The target is a LysR family transcriptional regulator from an unclassified Spirochaetota bacterium, possibly just one domain of it.

Target sequence: MADKSTKGKGTPQVRLHLWIEDEKGVFFGPGRFELLRLIDSLGSLKLAAEKMGISYRAAWGKIKKTEEVVGKELLHKENNKEGYKLTESGILFMKEFKKFYDDVADYASKRAVTMVERLKRPV

Starting minibinder: MITLDAYTPAEQKELRKHIAILDKAEEEGKSLEELEAIINRQARIVRKKFGIDSTQLLINAIY

Predicted complex (target, then binder):
Amino acid sequence: MADKSTKGKGTPQVRLHLWIEDEKGVFFGPGRFELLRLIDSLGSLKLAAEKMGISYRAAWGKIKKTEEVVGKELLHKENNKEGYKLTESGILFMKEFKKFYDDVADYASKRAVTMVERLKRPV
Amino acid sequence: MITLDAYTPAEQKELRKHIAILDKAEEEGKSLEELEAIINRQARIVRKKFGIDSTQLLINAIY
């Protein structure tokens, strides 16, 4: 029996561009997620920014915007020589966004299959 | 998700230039609509020069 882990095999593909905003604008999205992921894996905000091609100032500012909105620090600096790392909240928020994104993408893919099947039915 | 590592060194050099332009435009207070217009124009330039799709990488620089 085929399971849903084989999604994308000859089925419609859905591309998503999702971000989260409030009245002050965008505070989280795919780029900020990738930045947190890279900080976690590289142990350095500077290296993460370089991987994405953005400036250190831009990377810092984007995360600080998120922190302001959620009311929690996502980065901490152990000392001036080691750079920023994710806080426990930062790791949790990164994982929660990934879960959110994956859930939405899975639903969208399943719904797209249903839509295509209905379009193929005789009227 | 996509980082610069997905691209050749020559492509990365061009993409860094485009991301820097986006970074400056964002710092100058351009609206999201204006930034997306820049992204679309840059993606067309990169596609013409290298035959690749850079849209998600450029989106990630803003969102």

Every structure here, and every gain or loss in binding, is a computed prediction that no measurement has confirmed.

We begin with two substitutions in the binder, D5S and I62Q. Asp5, in the opening loop, forms a salt bridge with the target's Lys51, while Ile62, in helix 3, hydrogen-bonds through its backbone to the target's Arg32 and Lys62. Predicted binding is much weaker, and no reliable complex emerges. Serine cannot supply the lost charge, but either substitution could be responsible.

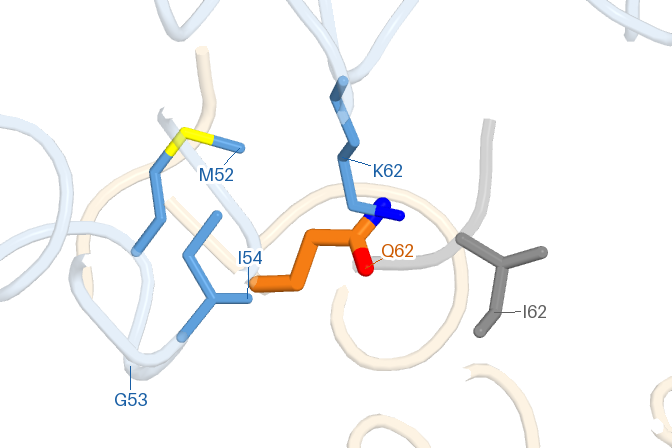
I62Q overlaid on the earlier pose near the target's Ile54 and Lys62, with the old side chain gray, the new one orange and target residues blue. Dashes in these pictures mark polar contacts in a single prediction; the description keeps to bonds found in a majority of the models.

Back on the starting design, we try A61L in helix 3, where the alanine's backbone bonds to the target's Lys62. This is expected to hurt. That bond survives and new contacts appear elsewhere, but the binder's Leu4 and Asp5 lose some of their hold on the target's Lys51. The larger side chain probably shifts how the binder sits.

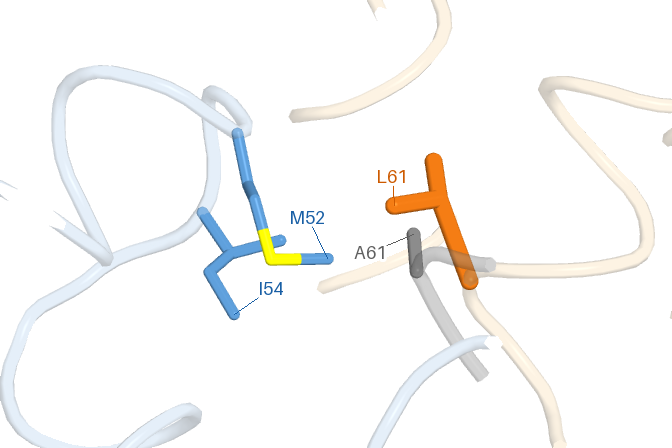
A61L beside the target's Met52 and Ile54.

Next door is N60F, replacing an asparagine that rests against the target's Gly31. Predicted binding is essentially unchanged. The ring reaches the target's Pro30 and Glu34 as well, so touching more surface is apparently not enough. We keep the asparagine.

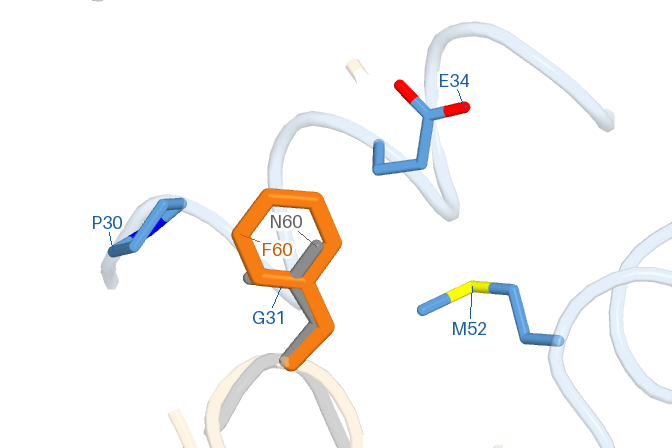
N60F with the target's Pro30, Gly31 and Glu34.

Now take L4V in the opening loop. Leu4 makes a backbone-to-backbone hydrogen bond with the target's Lys51 and lies against Met52 and Gly53. The substitution is expected to hurt badly, and the binder finds no dependable placement. Valine may simply be too short to fill this spot.

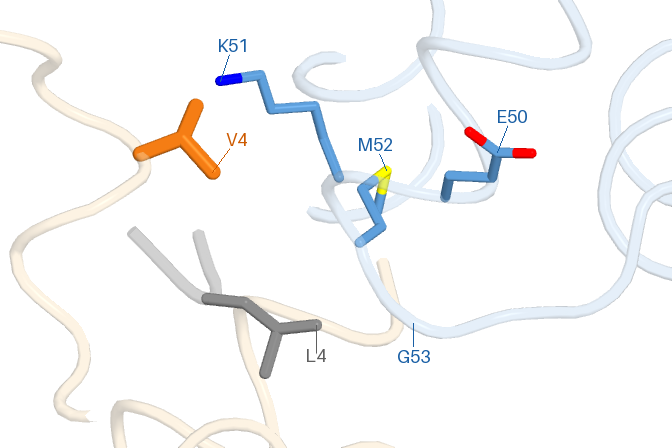
L4V overlaid on the earlier pose, by the target's Lys51, Met52 and Gly53.

The next step pairs D5W with E27P. Both binder residues form salt bridges, Asp5 to the target's Lys51 and Glu27, in helix 1, to Arg57. Here predicted binding is far weaker, with no trustworthy pose to inspect. Both charges are gone, and proline can disrupt a helix, so we have several possible causes.

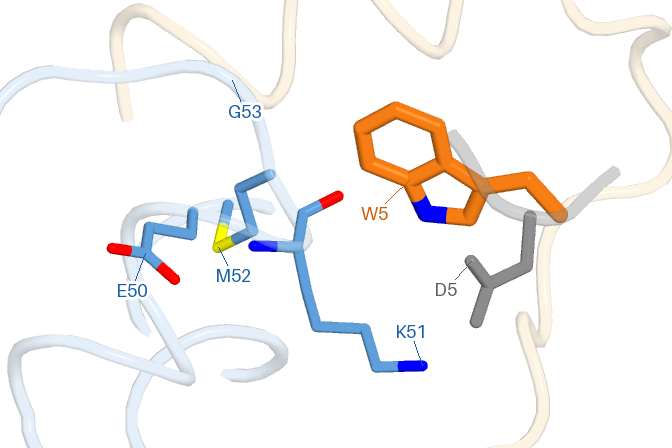
D5W overlaid on the earlier pose, near the target's Lys51.

At the binder's other end comes Y63E. This terminal tyrosine nestles among the target's His17, Trp19, Val26 and Pro30, and its backbone bonds to Gly29 and Arg32. Binding is predicted to be much weaker, and the model cannot place the binder convincingly. A charged carboxylate is likely a poor replacement for a ring on this largely nonpolar patch.

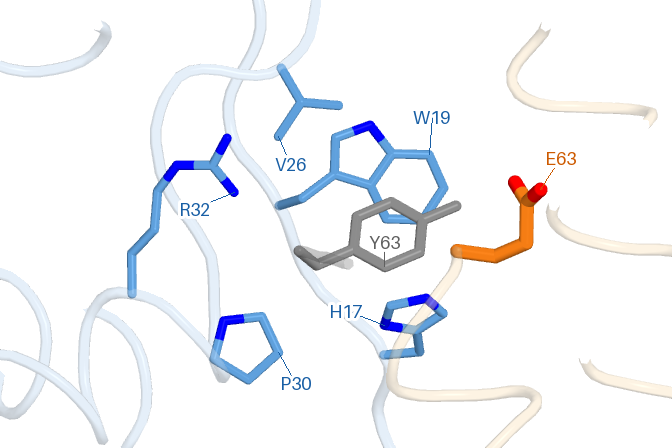
Y63E overlaid on the earlier pose, among the target's His17, Trp19, Val26 and Pro30.

What about I19Q? Ile19, in the binder's helix 1, covers the target's Gly53 and Ile54. Predicted binding comes out weaker. Glutamine finds a hydrogen bond to the backbone of the target's Met52 but gives up that packing, and the bonds from binder Leu4 to Lys51 and binder Asp23 to Ser55 disappear. The site seems to prefer hydrophobic cover to a polar bond.

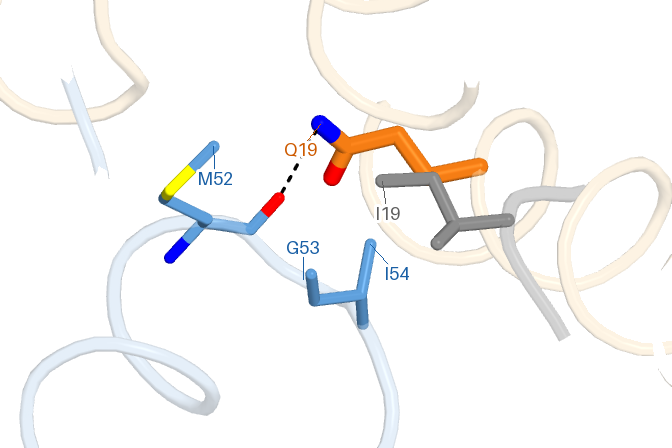
I19Q alongside the target's Met52, Gly53 and Ile54.

Still on the starting design, we combine L4I and I59A. Leu4, remember, meets the target's Lys51, Met52 and Gly53, while Ile59, in helix 3, leans on His17. Predicted binding is stronger, and this pair becomes the running best. Ile4 preserves the backbone bond and now lies against Lys51 itself. Ala59 only grazes His17, and binder Tyr63 loses contact with Pro30. Isoleucine retains the bulk that valine lacked, which may matter, but we cannot credit either substitution separately.

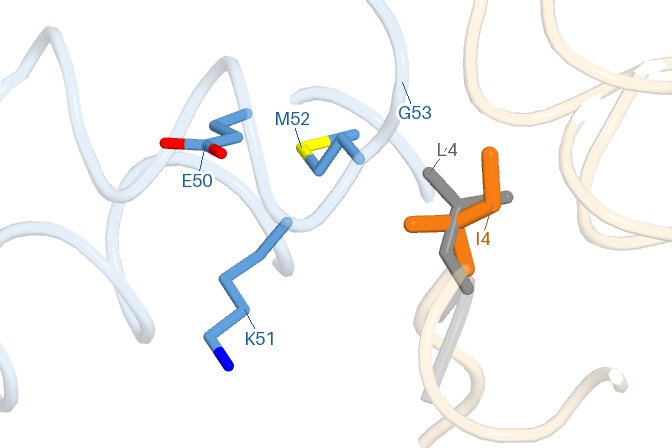
L4I with the target's Lys51, Met52 and Gly53.

From there, A59D replaces the alanine that just skims the target's His17. It makes little difference to predicted binding. Aspartate restores contact with the histidine, which suggests that this contact is worth little. Alanine stays.

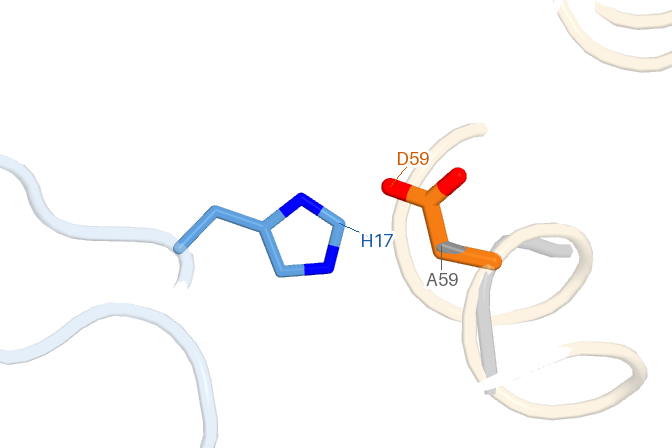
A59D next to the target's His17.

Then come D5Y and L57W together. Asp5 still pairs with the target's Lys51, and Leu57, in helix 3, brushes Met52. The combination is expected to hurt greatly, and it yields no credible complex. Once again the acid at position 5 is missing, although a bulky tryptophan could also crowd the helix.

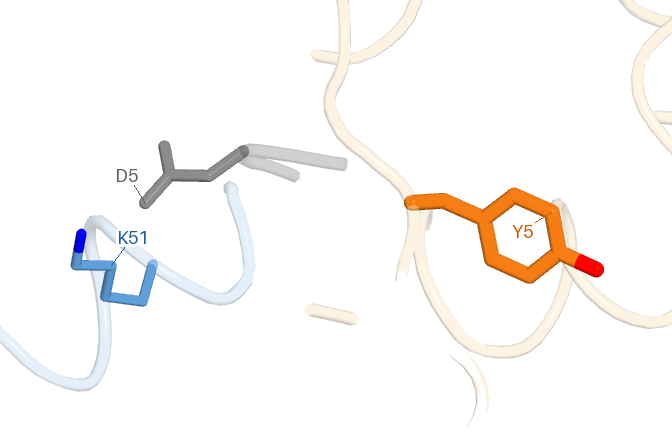
D5Y overlaid on the earlier pose, beside the target's Lys51.

Consider R16S with N60T. Arg16, in helix 1, lightly touches the target's Glu50 and Gly53, and Asn60 sits on Gly31. We get far weaker predicted binding and an uncertain placement. Those modest contacts do not explain so large a loss. Threonine's branching may suit the helix poorly, but we cannot separate it from the loss of arginine.

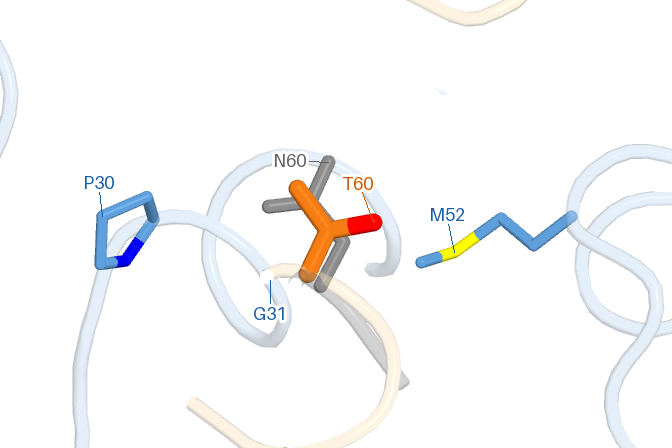
N60T near the target's Pro30, Gly31 and Met52.

D53S changes a binder loop residue that, in the running best, forms a salt bridge with the target's Arg15. On its own, it makes predicted binding much weaker, leaving no well-defined pose. The charge pair may be important, or the aspartate may help shape the turn into helix 3.

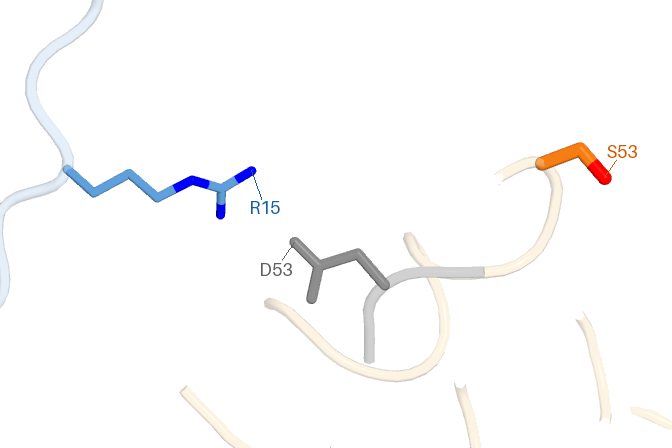
D53S overlaid on the earlier pose, by the target's Arg15.

Our next pair is E36D and A61E. Glu36, in helix 2, makes only glancing contact with the target's Trp19, and Ala61 has its backbone bond to Lys62. Together they are expected to hurt severely, and the docking becomes unreliable. Given the leucine result, position 61 may have little room, though the shorter acid at 36 could contribute.

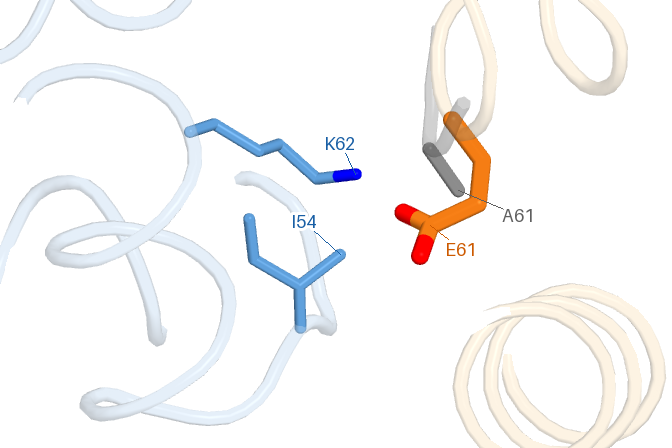
A61E with the target's Ile54 and Lys62.

Now we try L32F and Y63L. Leu32, in helix 2, lies over the target's Trp19 and Val26, which Tyr63 also touches, along with His17. Weaker binding is predicted. Phe32 keeps only Trp19. Leu63 holds the nonpolar patch, picks up Pro30 and retains the Gly29 bond, but loses His17 and the bond to Arg32. Binder Ile4 also loses its packing against Lys51. Leucine may be only a partial stand-in for the ring, though the phenylalanine could share the blame.

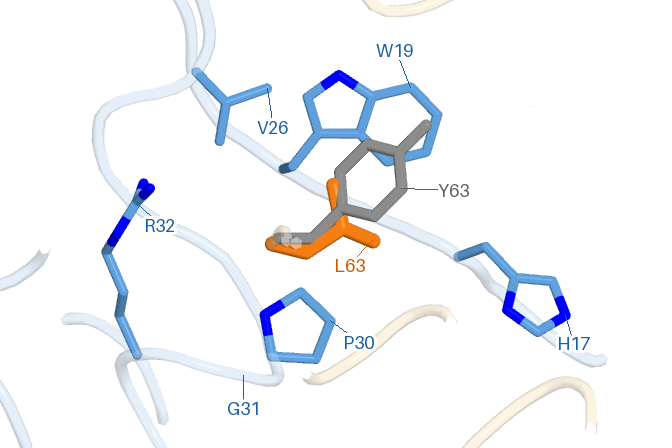
Y63L among the target's His17, Trp19, Val26, Pro30 and Arg32.

Another step joins E27W to L32I, changing the glutamate paired with the target's Arg57 and the leucine over Trp19 and Val26. Predicted binding stays about level. Trp27 hardly reaches Arg57, and Ile32 keeps only Val26. Unless the effects cancel, that salt bridge looks dispensable. Neither substitution is carried forward.

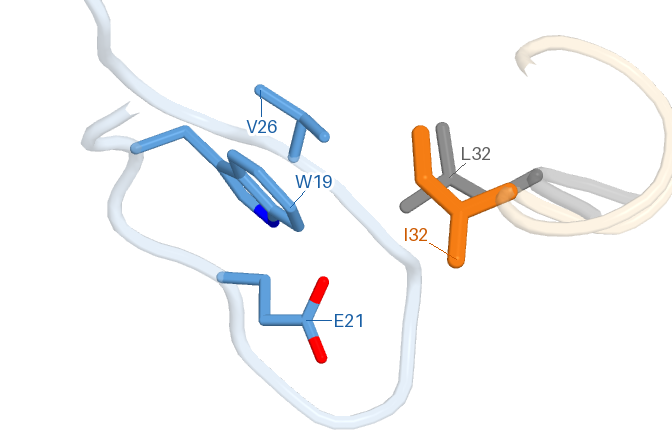
L32I near the target's Trp19 and Val26.

Turning to the binder's first residue, we make M1Q. In the running best, this methionine touches the target's Glu34 and shares a backbone hydrogen bond with the target's own Met1. The change is expected to help, and we adopt it. Gln1 makes only faint contact with the target's Glu34 and Arg37, so contacts do not explain the gain. Perhaps a polar side chain is more comfortable at this charged edge.

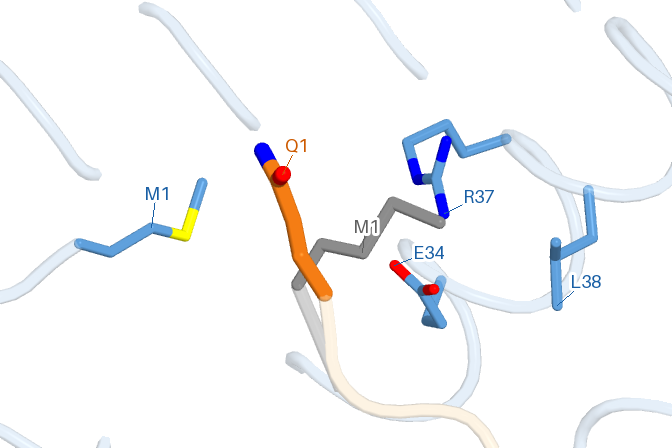
M1Q with the target's Met1, Glu34, Arg37 and Leu38.

With Gln1 in place, we try D23E in helix 1, where the aspartate now scarcely meets the target's Ser55 and Ala58. Predicted binding is stronger, giving a new running best. Glu23 hydrogen-bonds to both the backbone and side chain of Ser55 and settles against Ile54 and Ala58, while binder Tyr63 regains Pro30. The extra methylene probably gives the same charge the reach it needs.

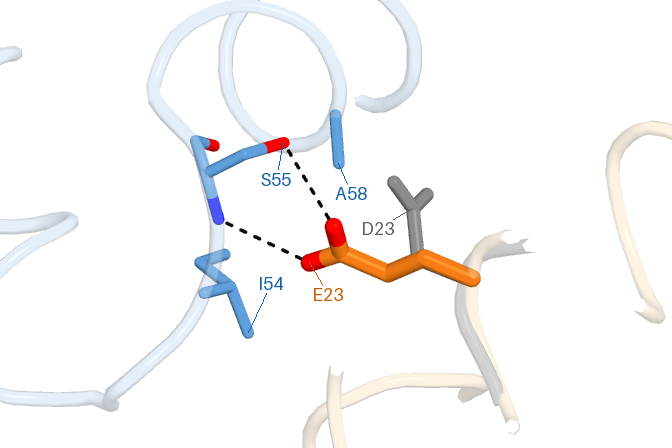
D23E beside the target's Ile54, Ser55 and Ala58.

That is the best design overall, carrying M1Q, L4I, D23E and I59A. Its predicted binding is much stronger than the starting design's, and its interface is modelled with confidence.

Final minibinder: QITIDAYTPAEQKELRKHIAILEKAEEEGKSLEELEAIINRQARIVRKKFGIDSTQLLANAIY

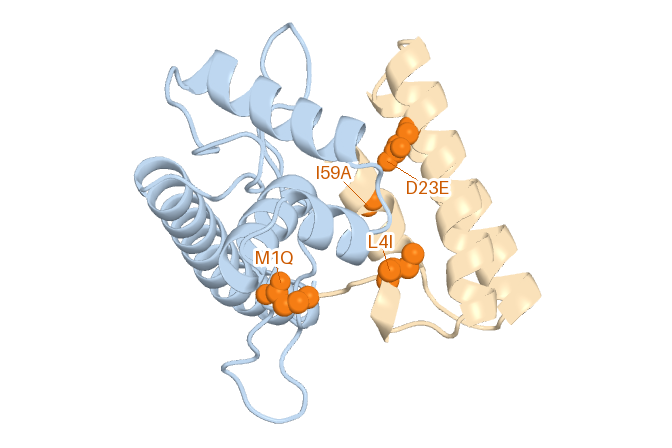
The whole final complex, with the target pale blue, the binder pale orange and side chains that differ from the start as orange spheres.

So what does this target want? Along its stretch from Lys51 to Ala58, the predictions favor a full-sized aliphatic residue at binder position 4, with its backbone bonded to Lys51, a hydrophobic residue at 19 over Gly53 and Ile54, and a glutamate at 23 to reach Ser55. They also point to keeping Asp5 against Lys51, though it was only ever changed alongside something else.

On the target's patch around His17, Trp19 and Pro30, they favor tyrosine at binder position 63, with Leu32 nearby, a small residue at 61, and the binder's last residues bonding through their backbone to Gly29, Arg32 and Lys62. Glutamine is preferred to methionine at position 1, and Asp53 is worth keeping, even though its salt bridge is not seen in the final interface. Binder positions 27 and 59 appear more forgiving, and 60 accepts phenylalanine.

The predictions argue against shortening binder residue 4, enlarging 61, making 19 polar or putting an acid at 63. And they give us no reason to add a contact for its own sake.